# An antibody interface on a DUF2007 domain

The antibody Fv in this study covered a mixed surface on a DUF2007 domain-containing protein from Actinomycetota: one face of a helix, adjoining strands, and the loops around them. Charged side chains lay there among small hydrophobic patches and exposed backbone.

Target sequence: MEDEPVRVAVVPGEPEAEALCGLLRSDGIECGHRPTAEADSAFEGFGGEGGAHEILVHPRDADRAREILADVQP

Starting antibody: VH: EVKLVESGEGLVKPGGSLKLSCAASGFTFSDYEMSWVRQTPEKRLDWVAYILSFEDLTYYADTVKGRFTISRDNARNTLYLQMSSLKSEDTAMYYCTRHGSGDEAGAMDVWGTGTTVTVSS VL: DIVMTQSQKFMSTSVGDRVSVTCKASQNVGNNLAWYQQKSGQSPKVVIYSASNRASGVPDRFTGSGSGTDFTLTISNVQSEDLAEYFCHQAFNLPQTFGGGTKLEIK

Predicted complex (target, then binder):
Amino acid sequence: MEDEPVRVAVVPGEPEAEALCGLLRSDGIECGHRPTAEADSAFEGFGGEGGAHEILVHPRDADRAREILADVQP
Amino acid sequence: EVKLVESGEGLVKPGGSLKLSCAASGFTFSDYEMSWVRQTPEKRLDWVAYILSFEDLTYYADTVKGRFTISRDNARNTLYLQMSSLKSEDTAMYYCTRHGSGDEAGAMDVWGTGTTVTVSS
Amino acid sequence: DIVMTQSQKFMSTSVGDRVSVTCKASQNVGNNLAWYQQKSGQSPKVVIYSASNRASGVPDRFTGSGSGTDFTLTISNVQSEDLAEYFCHQAFNLPQTFGGGTKLEIK
Repeated sequence: MEDEPVRVAVVPGEPEAEALCGLLRSDGIECGHRPTAEADSAFEGFGGEGGAHEILVHPRDADRAREILADVQP
Repeated sequence: EVKLVESGEGLVKPGGSLKLSCAASGFTFSDYEMSWVRQTPEKRLDWVAYILSFEDLTYYADTVKGRFTISRDNARNTLYLQMSSLKSEDTAMYYCTRHGSGDEAGAMDVWGTGTTVTVSS
Repeated sequence: DIVMTQSQKFMSTSVGDRVSVTCKASQNVGNNLAWYQQKSGQSPKVVIYSASNRASGVPDRFTGSGSGTDFTLTISNVQSEDLAEYFCHQAFNLPQTFGGGTKLEIK
């Protein structure tokens, strides 16, 4: 059984993370988020309360989650 | 039969501690998101804490942050709520709840029988 | 926080009637809205999930409708066993929140 979550996005803060997780949850995708300072993206140094957040889903939902998020992000 | 049974009821003084347990049976516990929800004496339902099925990420209502800890032991099919620094407003019936999966996501499709916590001088 | 408002605390009806319980969310929750029935002395039980889907074992006389911010639970042909309190609930965003409840009384 795969327990490891997959990062599908990094966003500037908690309000943005909740907004994206709300969309994923509405499609039946379990969604979590947590603060991250990981240096693997151009989002290094996102500031503000809580800092950047990574969006996490089950591996089985990752492709579908990415498709949903791609449709709503500029 | 899917079943959740809480235990750990108690009468404690303000500032005290109490640990609640929830025994799960009849389903693959590790596949499900879980919450604690409490019902006040006025019958209001307040979500207390939430734990994801895949990573032990936890989330809390502001009123309990720093005082309560939700945790799970997937090997024992058990959900926990460690409560400390208890206040009178924590007096309630505490329910263990399972979130539905797939199309039922977001809904609490199984509720336990409840366990009573009373905080009183 | 998303506030869930059930404007009527009590509703009185008769067997055979049609009754509607309303719930308003302070922000758009899409269809992420559940309804729970709680009979006296019992734990809540889900009756509607995803705004309009009946949970297993729930009679056809229970229907959910609405999306976004305005939601309705309708019970047609009310039966005496429908005496209960009804709560709406959103899990679109944390913190999860419940409506204040509507107690249905059967005359």

All structures, and all verdicts on whether binding rose or fell, were computed rather than measured. Residues are numbered sequentially along each chain, not by an antibody numbering scheme. Each trial mutated the parent sequence, the best design up to that point.

## Trial 1

Heavy-chain Ser53 to Gln with light-chain Leu94 to Tyr was predicted to be strongly unfavorable for binding. In the parent, the CDR-H2 serine hydrogen-bonded to target Glu30 through both backbone and side chain, while the CDR-L3 leucine packed against target Glu18 and made a backbone hydrogen bond to it. The variant could not be placed reliably; either larger side chain may have crowded its site.

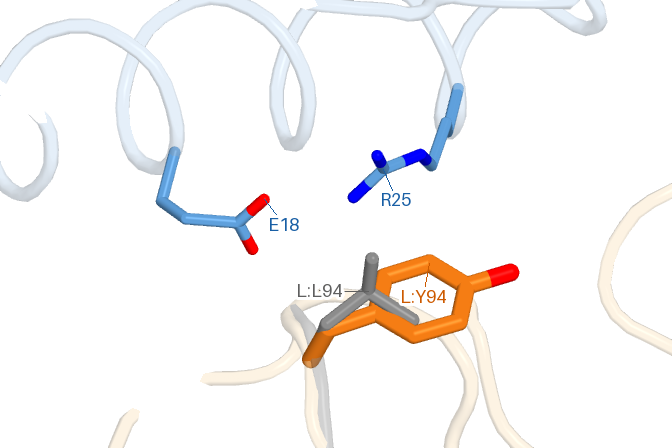
Light-chain Leu94 to Tyr, overlaid on the parent pose near target Glu18 and Arg25, with the old side chain gray, the new orange and the target blue. These views use one predicted model apiece and draw its polar contacts as dashes; some don't hold up in repeat predictions, and the text doesn't count them.

## Trial 2

In the calculations, heavy-chain Tyr59 to Pro with light-chain Asn93 to Thr seemed to hurt binding. Tyr59 in CDR-H2 and Asn93 in CDR-L3 had hydrogen-bonded to the backbone of target His33 and Glu18, respectively. No dependable model emerged, but proline lacks a side-chain donor and threonine has less reach than asparagine.

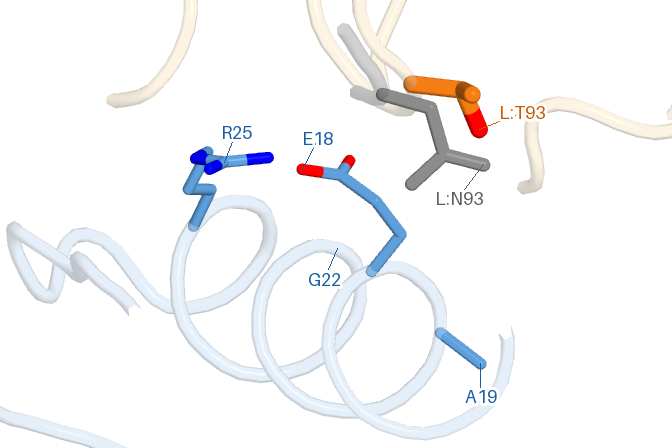
Light-chain Asn93 to Thr, near target Glu18, Ala19, Gly22 and Arg25.

## Trial 3

Predicted affinity for the variant with heavy-chain Gly102 to Arg and light-chain Asn31 to Arg went up. The CDR-H3 glycine had only grazed target Gly28, whereas arginine formed a salt bridge with target Asp61, despite lying near target Arg60. In CDR-L1, position 31 lost its faint contact with target Ser26, and heavy-chain Leu52 stopped packing on target Cys31. The salt bridge was a plausible, though unisolated, source of the gain. This variant became the parent sequence.

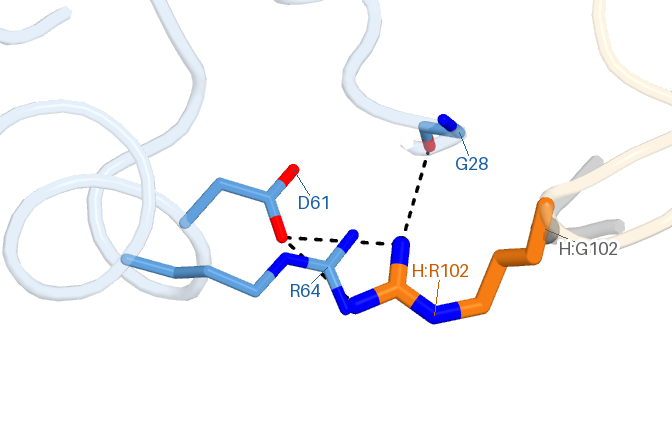
Heavy-chain Gly102 to Arg, near target Gly28, Asp61 and Arg64.

## Trial 4

Heavy-chain Glu33 to Leu with light-chain Asn32 to Leu was predicted to be favorable for binding. The CDR-H1 glutamate had pressed against the like-charged target Glu30; leucine kept the packing without the charge. In CDR-L1, leucine settled against target Arg25 and Ser26, which asparagine had only brushed. Heavy-chain Tyr50 gained a hydrogen bond to target Arg25, while heavy-chain Leu52 and Leu57 ceased packing on target Gly32. Reduced repulsion and closer packing may both have helped, and both mutations were kept.

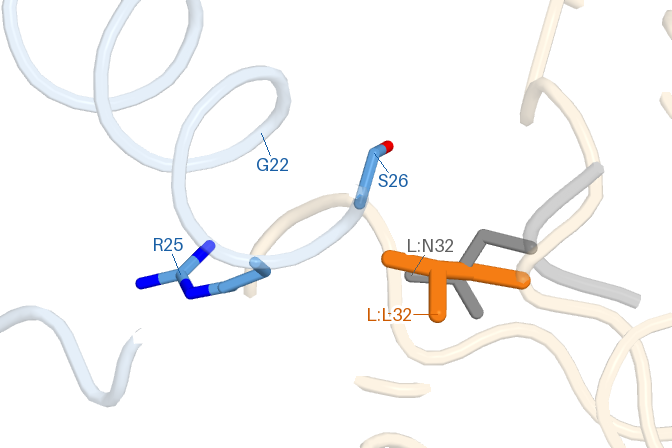
Light-chain Asn32 to Leu, near target Gly22, Arg25 and Ser26.

## Trial 5

As modelled, the heavy-chain mutations Asp31 to Gln, Glu55 to Gly and Ala105 to Ser seemed to help binding. Glu55 in CDR-H2 had packed on target Pro5 and formed a salt bridge with target Arg34. Glycine, which permits unusual backbone angles, instead made a backbone-to-backbone hydrogen bond with target Asp3. Gln31 came into slight contact with target Glu30, and Ser105 only skimmed target Arg25 and Gly28, where alanine had packed on Gly28.

Heavy-chain Leu57 shifted from target Arg34 to Leu56, and heavy-chain Tyr50 and Leu52 loosened their hold on target Arg25 and Glu30. These mixed changes did not clearly explain the gain. All three mutations joined the parent sequence.

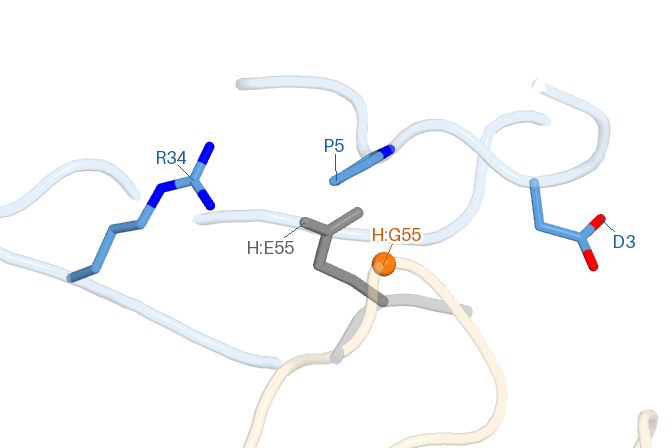
Heavy-chain Glu55 to Gly, near target Asp3, Pro5 and Arg34.

## Trial 6

Predicted affinity for the variant with heavy-chain Leu52 to Val, heavy-chain Tyr59 to Asn and light-chain Asn93 to Gln fell sharply. Position 52 remained marginal. Asn59 lost the tyrosine's packing on target Gly32 and its bond to the His33 backbone. Gln93 lost the asparagine's packing and hydrogen bonds to the backbone and side chain of target Glu18. Both replacements were polar, suggesting that reach mattered as well as polarity.

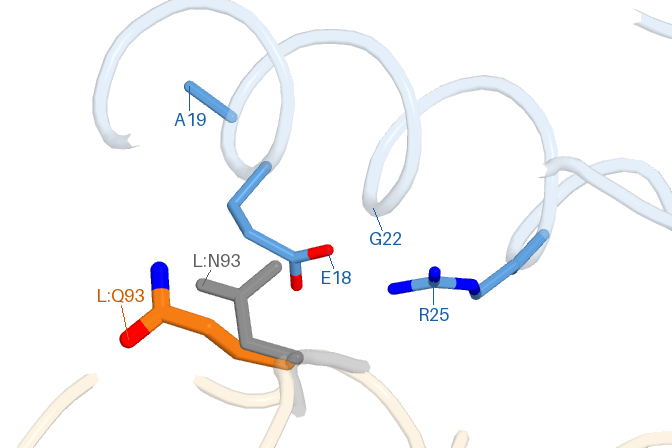
Light-chain Asn93 to Gln, near target Glu18, Ala19, Gly22 and Arg25.

## Trial 7

Combining heavy-chain Leu52 to Ile, heavy-chain Gly55 to Phe and light-chain Phe92 to Thr was predicted to be highly unfavorable. Ile52 packed on target Glu30, and Phe55 traded the bond to target Asp3 for packing on target Pro5, Arg34 and Leu56. Thr92 in CDR-L3 preserved packing on target Gly22 and a backbone hydrogen bond to target Arg25. Elsewhere, heavy-chain Leu57 shifted, and heavy-chain Tyr59 and light-chain Asn93 lost their packing. The new contacts apparently failed to offset these losses.

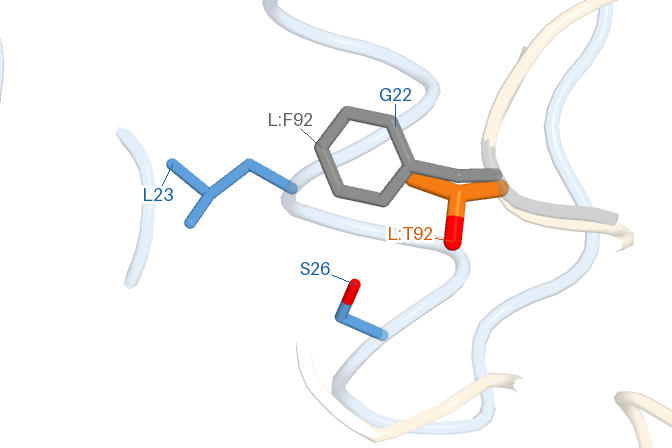
Light-chain Phe92 to Thr, near target Gly22, Leu23 and Ser26.

## Trial 8

Computationally, the heavy-chain mutations Gly55 to Phe, Arg102 to Ser and Ser105 to Gly seemed to weaken binding. Phe55 again lost the bond to target Asp3 while packing on target Pro5 and Arg34. Ser102 rested on target Gly28 but gave up the salt bridge to target Asp61, and Gly105 made no persistent contact. Packing may have been a poor substitute for the polar links.

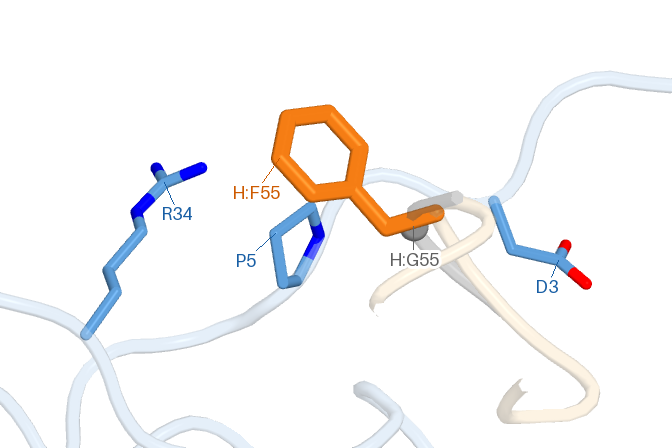
Heavy-chain Gly55 to Phe, near target Asp3, Pro5 and Arg34.

## Trial 9

Predicted affinity for the heavy-chain Phe54 to His and Tyr59 to Phe variant dropped steeply. Phe54 in CDR-H2 had nestled among target Pro5, Glu30, Leu56, Val57 and His58, a site that may suit the smaller, more polar histidine poorly. Phenylalanine at 59 lacked the hydroxyl that had reached the target His33 backbone. The variant's placement was uncertain, so neither explanation could be checked.

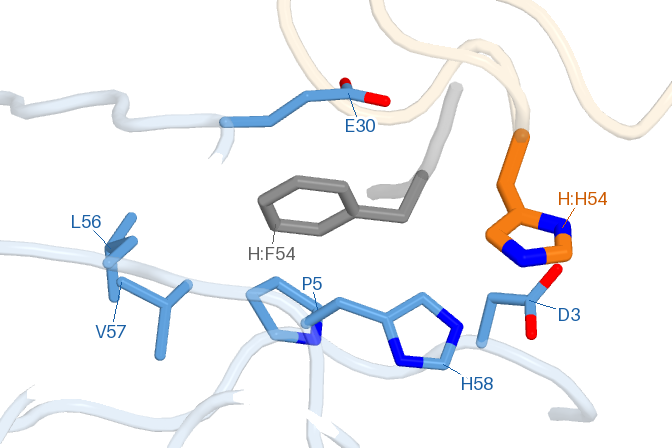
Heavy-chain Phe54 to His, overlaid on the parent pose near target Pro5, Glu30, Leu56, Val57 and His58.

## Trial 10

Heavy-chain Ser53 to Thr, heavy-chain Tyr59 to Lys and light-chain Leu32 to Arg were together predicted to be very unfavorable. No reliable complex was obtained. Threonine added a methyl group beside target Glu30, lysine removed the ring from target Gly32, and arginine put positive charge where leucine had packed on target Arg25. Any of these could have contributed.

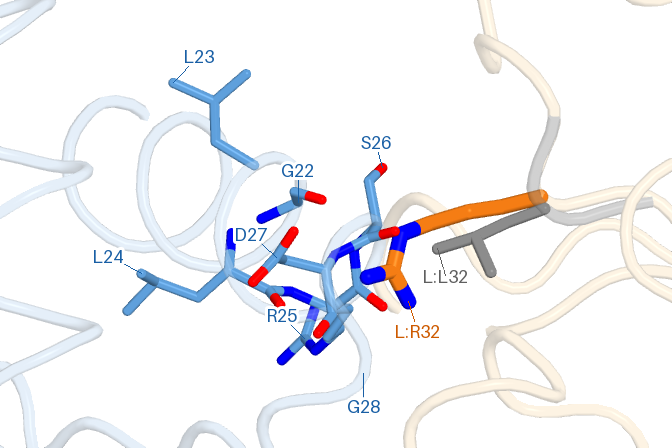
Light-chain Leu32 to Arg, overlaid on the parent pose near target Arg25 and Ser26.

## Trial 11

In the models, heavy-chain Phe54 to Ile with heavy-chain Leu57 to Val seemed to hurt binding. Ile54 packed on target Glu4, Pro5 and His58 but no longer on Glu30, Leu56 or Val57. Val57 of the heavy chain merely brushed target Leu56, on which leucine had packed. Heavy-chain Tyr50 gained hydrogen bonds to target Arg25 and Cys31, yet the smaller side chains apparently left the hydrophobic patch underfilled.

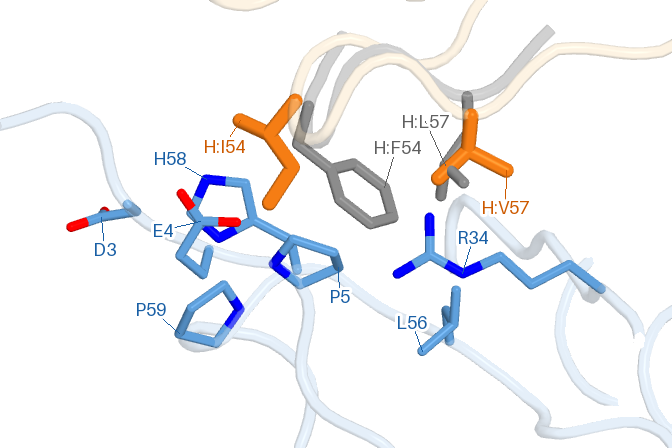
Heavy-chain Phe54 to Ile and Leu57 to Val, near target Glu4, Pro5, Arg34, Leu56 and His58.

## Trial 12

Predicted affinity for the variant with heavy-chain Arg102 to Trp and light-chain Leu32 to Ile went far down. Tryptophan could not replace the salt bridge to target Asp61, and isoleucine, branching nearer the backbone, may have fitted target Arg25 and Ser26 less well. Without a trustworthy pose, both remained inferences.

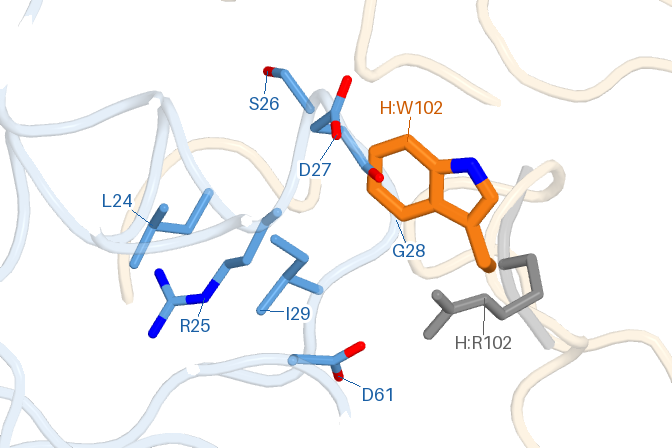
Heavy-chain Arg102 to Trp, overlaid on the parent pose near target Gly28 and Asp61.

## Trial 13

Heavy-chain Ser53 to Pro with heavy-chain Tyr59 to Ile was predicted to be strongly unfavorable. The binding mode was unresolved, but proline lacks both the backbone NH and the hydroxyl that serine offered target Glu30. Isoleucine likewise had no side-chain donor for the target His33 backbone.

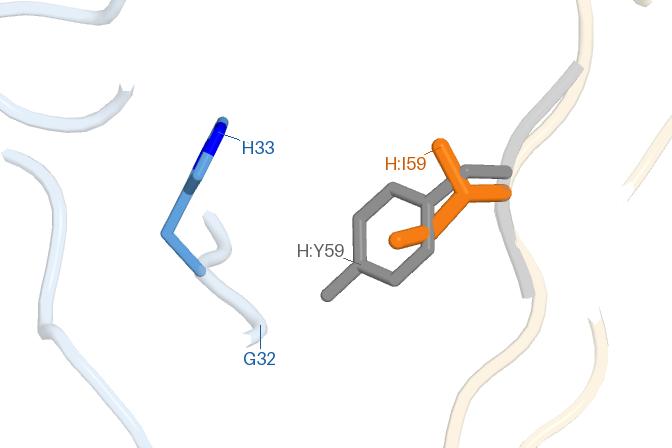
Heavy-chain Tyr59 to Ile, overlaid on the parent pose near target Gly32 and His33.

## Trial 14

By calculation, heavy-chain Leu33 to Asn, heavy-chain Tyr50 to Phe and light-chain Leu32 to Glu seemed to hurt binding severely. The leucines had packed on target Glu30 and on target Arg25 and Ser26, respectively; Tyr50 in CDR-H2 had only grazed target Arg25 and Cys31. Glutamate might have paired with that arginine, but no credible complex emerged, perhaps because nonpolar packing had been lost.

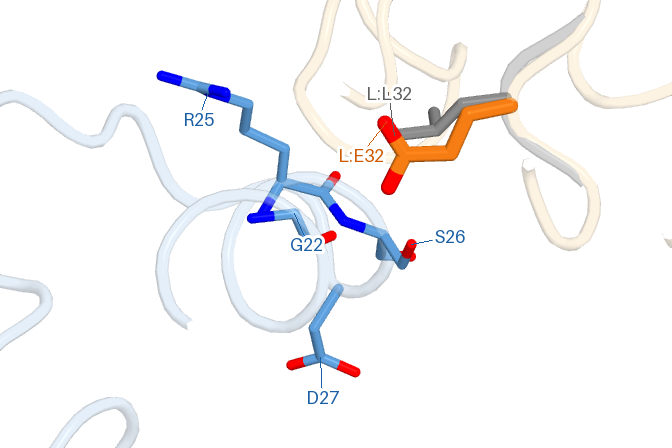
Light-chain Leu32 to Glu, overlaid on the parent pose near target Arg25, Ser26 and Asp27.

## Trial 15

Predicted affinity for the variant with heavy-chain Leu57 to Ala and light-chain Asn93 to Arg declined greatly. Alanine lost contact with target Leu56. Arginine, despite its complementary charge, abandoned the asparagine's hydrogen bonds to target Glu18 and lay against target Ala19, probably being too long for the original arrangement.

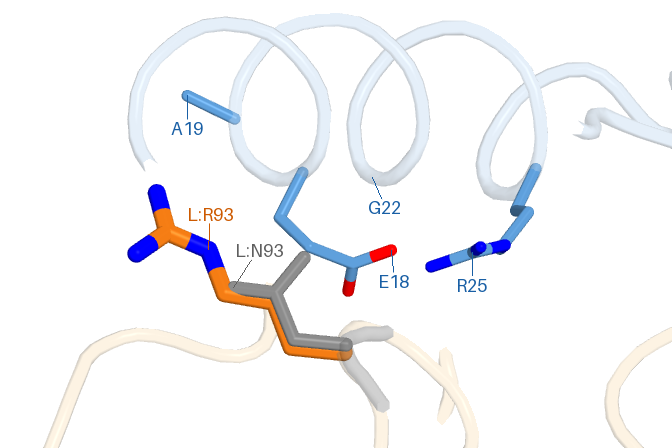
Light-chain Asn93 to Arg, near target Glu18, Ala19, Gly22 and Arg25.

## Trial 16

Heavy-chain Tyr50 to His, heavy-chain Tyr59 to Ile and light-chain Leu32 to Phe were jointly predicted to be highly unfavorable. Histidine altered a marginal contact, isoleucine again removed the hydroxyl bonded to target His33, and phenylalanine may have been too bulky beside target Arg25 and Ser26. The model was too uncertain to locate the cause.

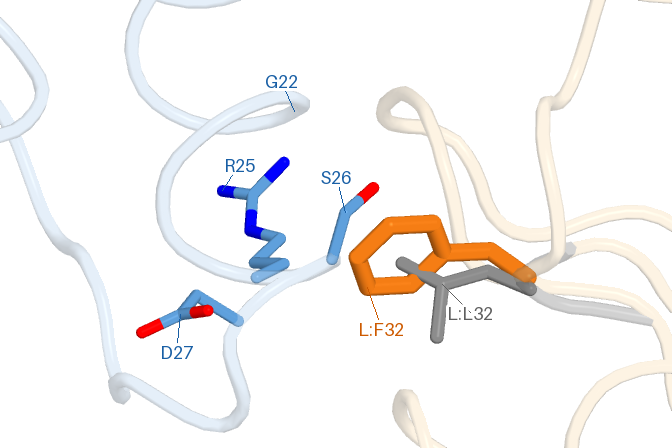
Light-chain Leu32 to Phe, overlaid on the parent pose near target Gly22, Arg25 and Ser26.

## Trial 17

In the prediction, heavy-chain Leu33 to Asn with light-chain Phe92 to Asp seemed to hurt binding badly. Polar groups replaced the hydrophobic side chains that had covered target Glu30 and Gly22. No convincing pose was found; stripping water from an aspartate against the helix may have been costly.

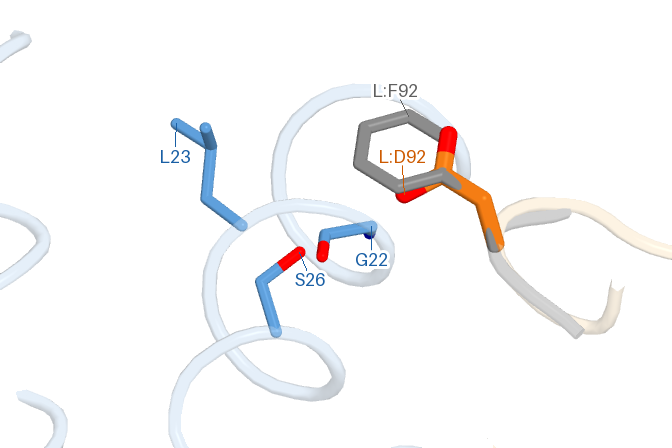
Light-chain Phe92 to Asp, overlaid on the parent pose near target Gly22, Leu23 and Ser26.

## What the target favored

The best design came from trial 5 and carried the mutations of trials 3, 4 and 5. Its interface was modelled with confidence, and its predicted binding far exceeded that of the starting antibody.

Final antibody: VH: EVKLVESGEGLVKPGGSLKLSCAASGFTFSQYLMSWVRQTPEKRLDWVAYILSFGDLTYYADTVKGRFTISRDNARNTLYLQMSSLKSEDTAMYYCTRHGSRDESGAMDVWGTGTTVTVSS VL: DIVMTQSQKFMSTSVGDRVSVTCKASQNVGRLLAWYQQKSGQSPKVVIYSASNRASGVPDRFTGSGSGTDFTLTISNVQSEDLAEYFCHQAFNLPQTFGGGTKLEIK

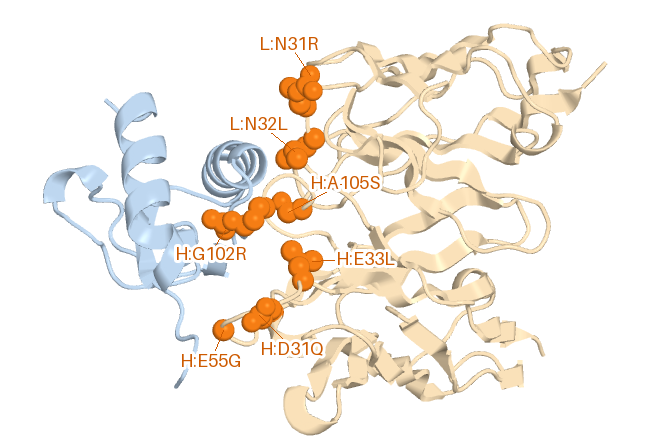
The final complex, with the target pale blue, the antibody pale orange and side chains that differ from the start as orange spheres.

Because mutations were always combined, preferences at single positions remained inferences. On the heavy chain, the predictions favored a small hydrogen-bonding Ser53 and an uncharged Leu33 at target Glu30, aromatic Phe54 and aliphatic Leu57 over the patch around target Leu56, and Tyr59 reaching the target His33 backbone. Gly55 near target Asp3 and a positive Arg102 opposite target Asp61 completed that side.

On the light chain, they favored Leu32 against target Arg25 and Ser26, Phe92 over target Gly22, and the short amide of Asn93 with the backbone of Leu94 holding target Glu18. They argued against negative charge beside target Glu30, smaller or more polar residues at the packing sites, and changes in length or shape at the hydrogen-bonding positions, however conservative these looked.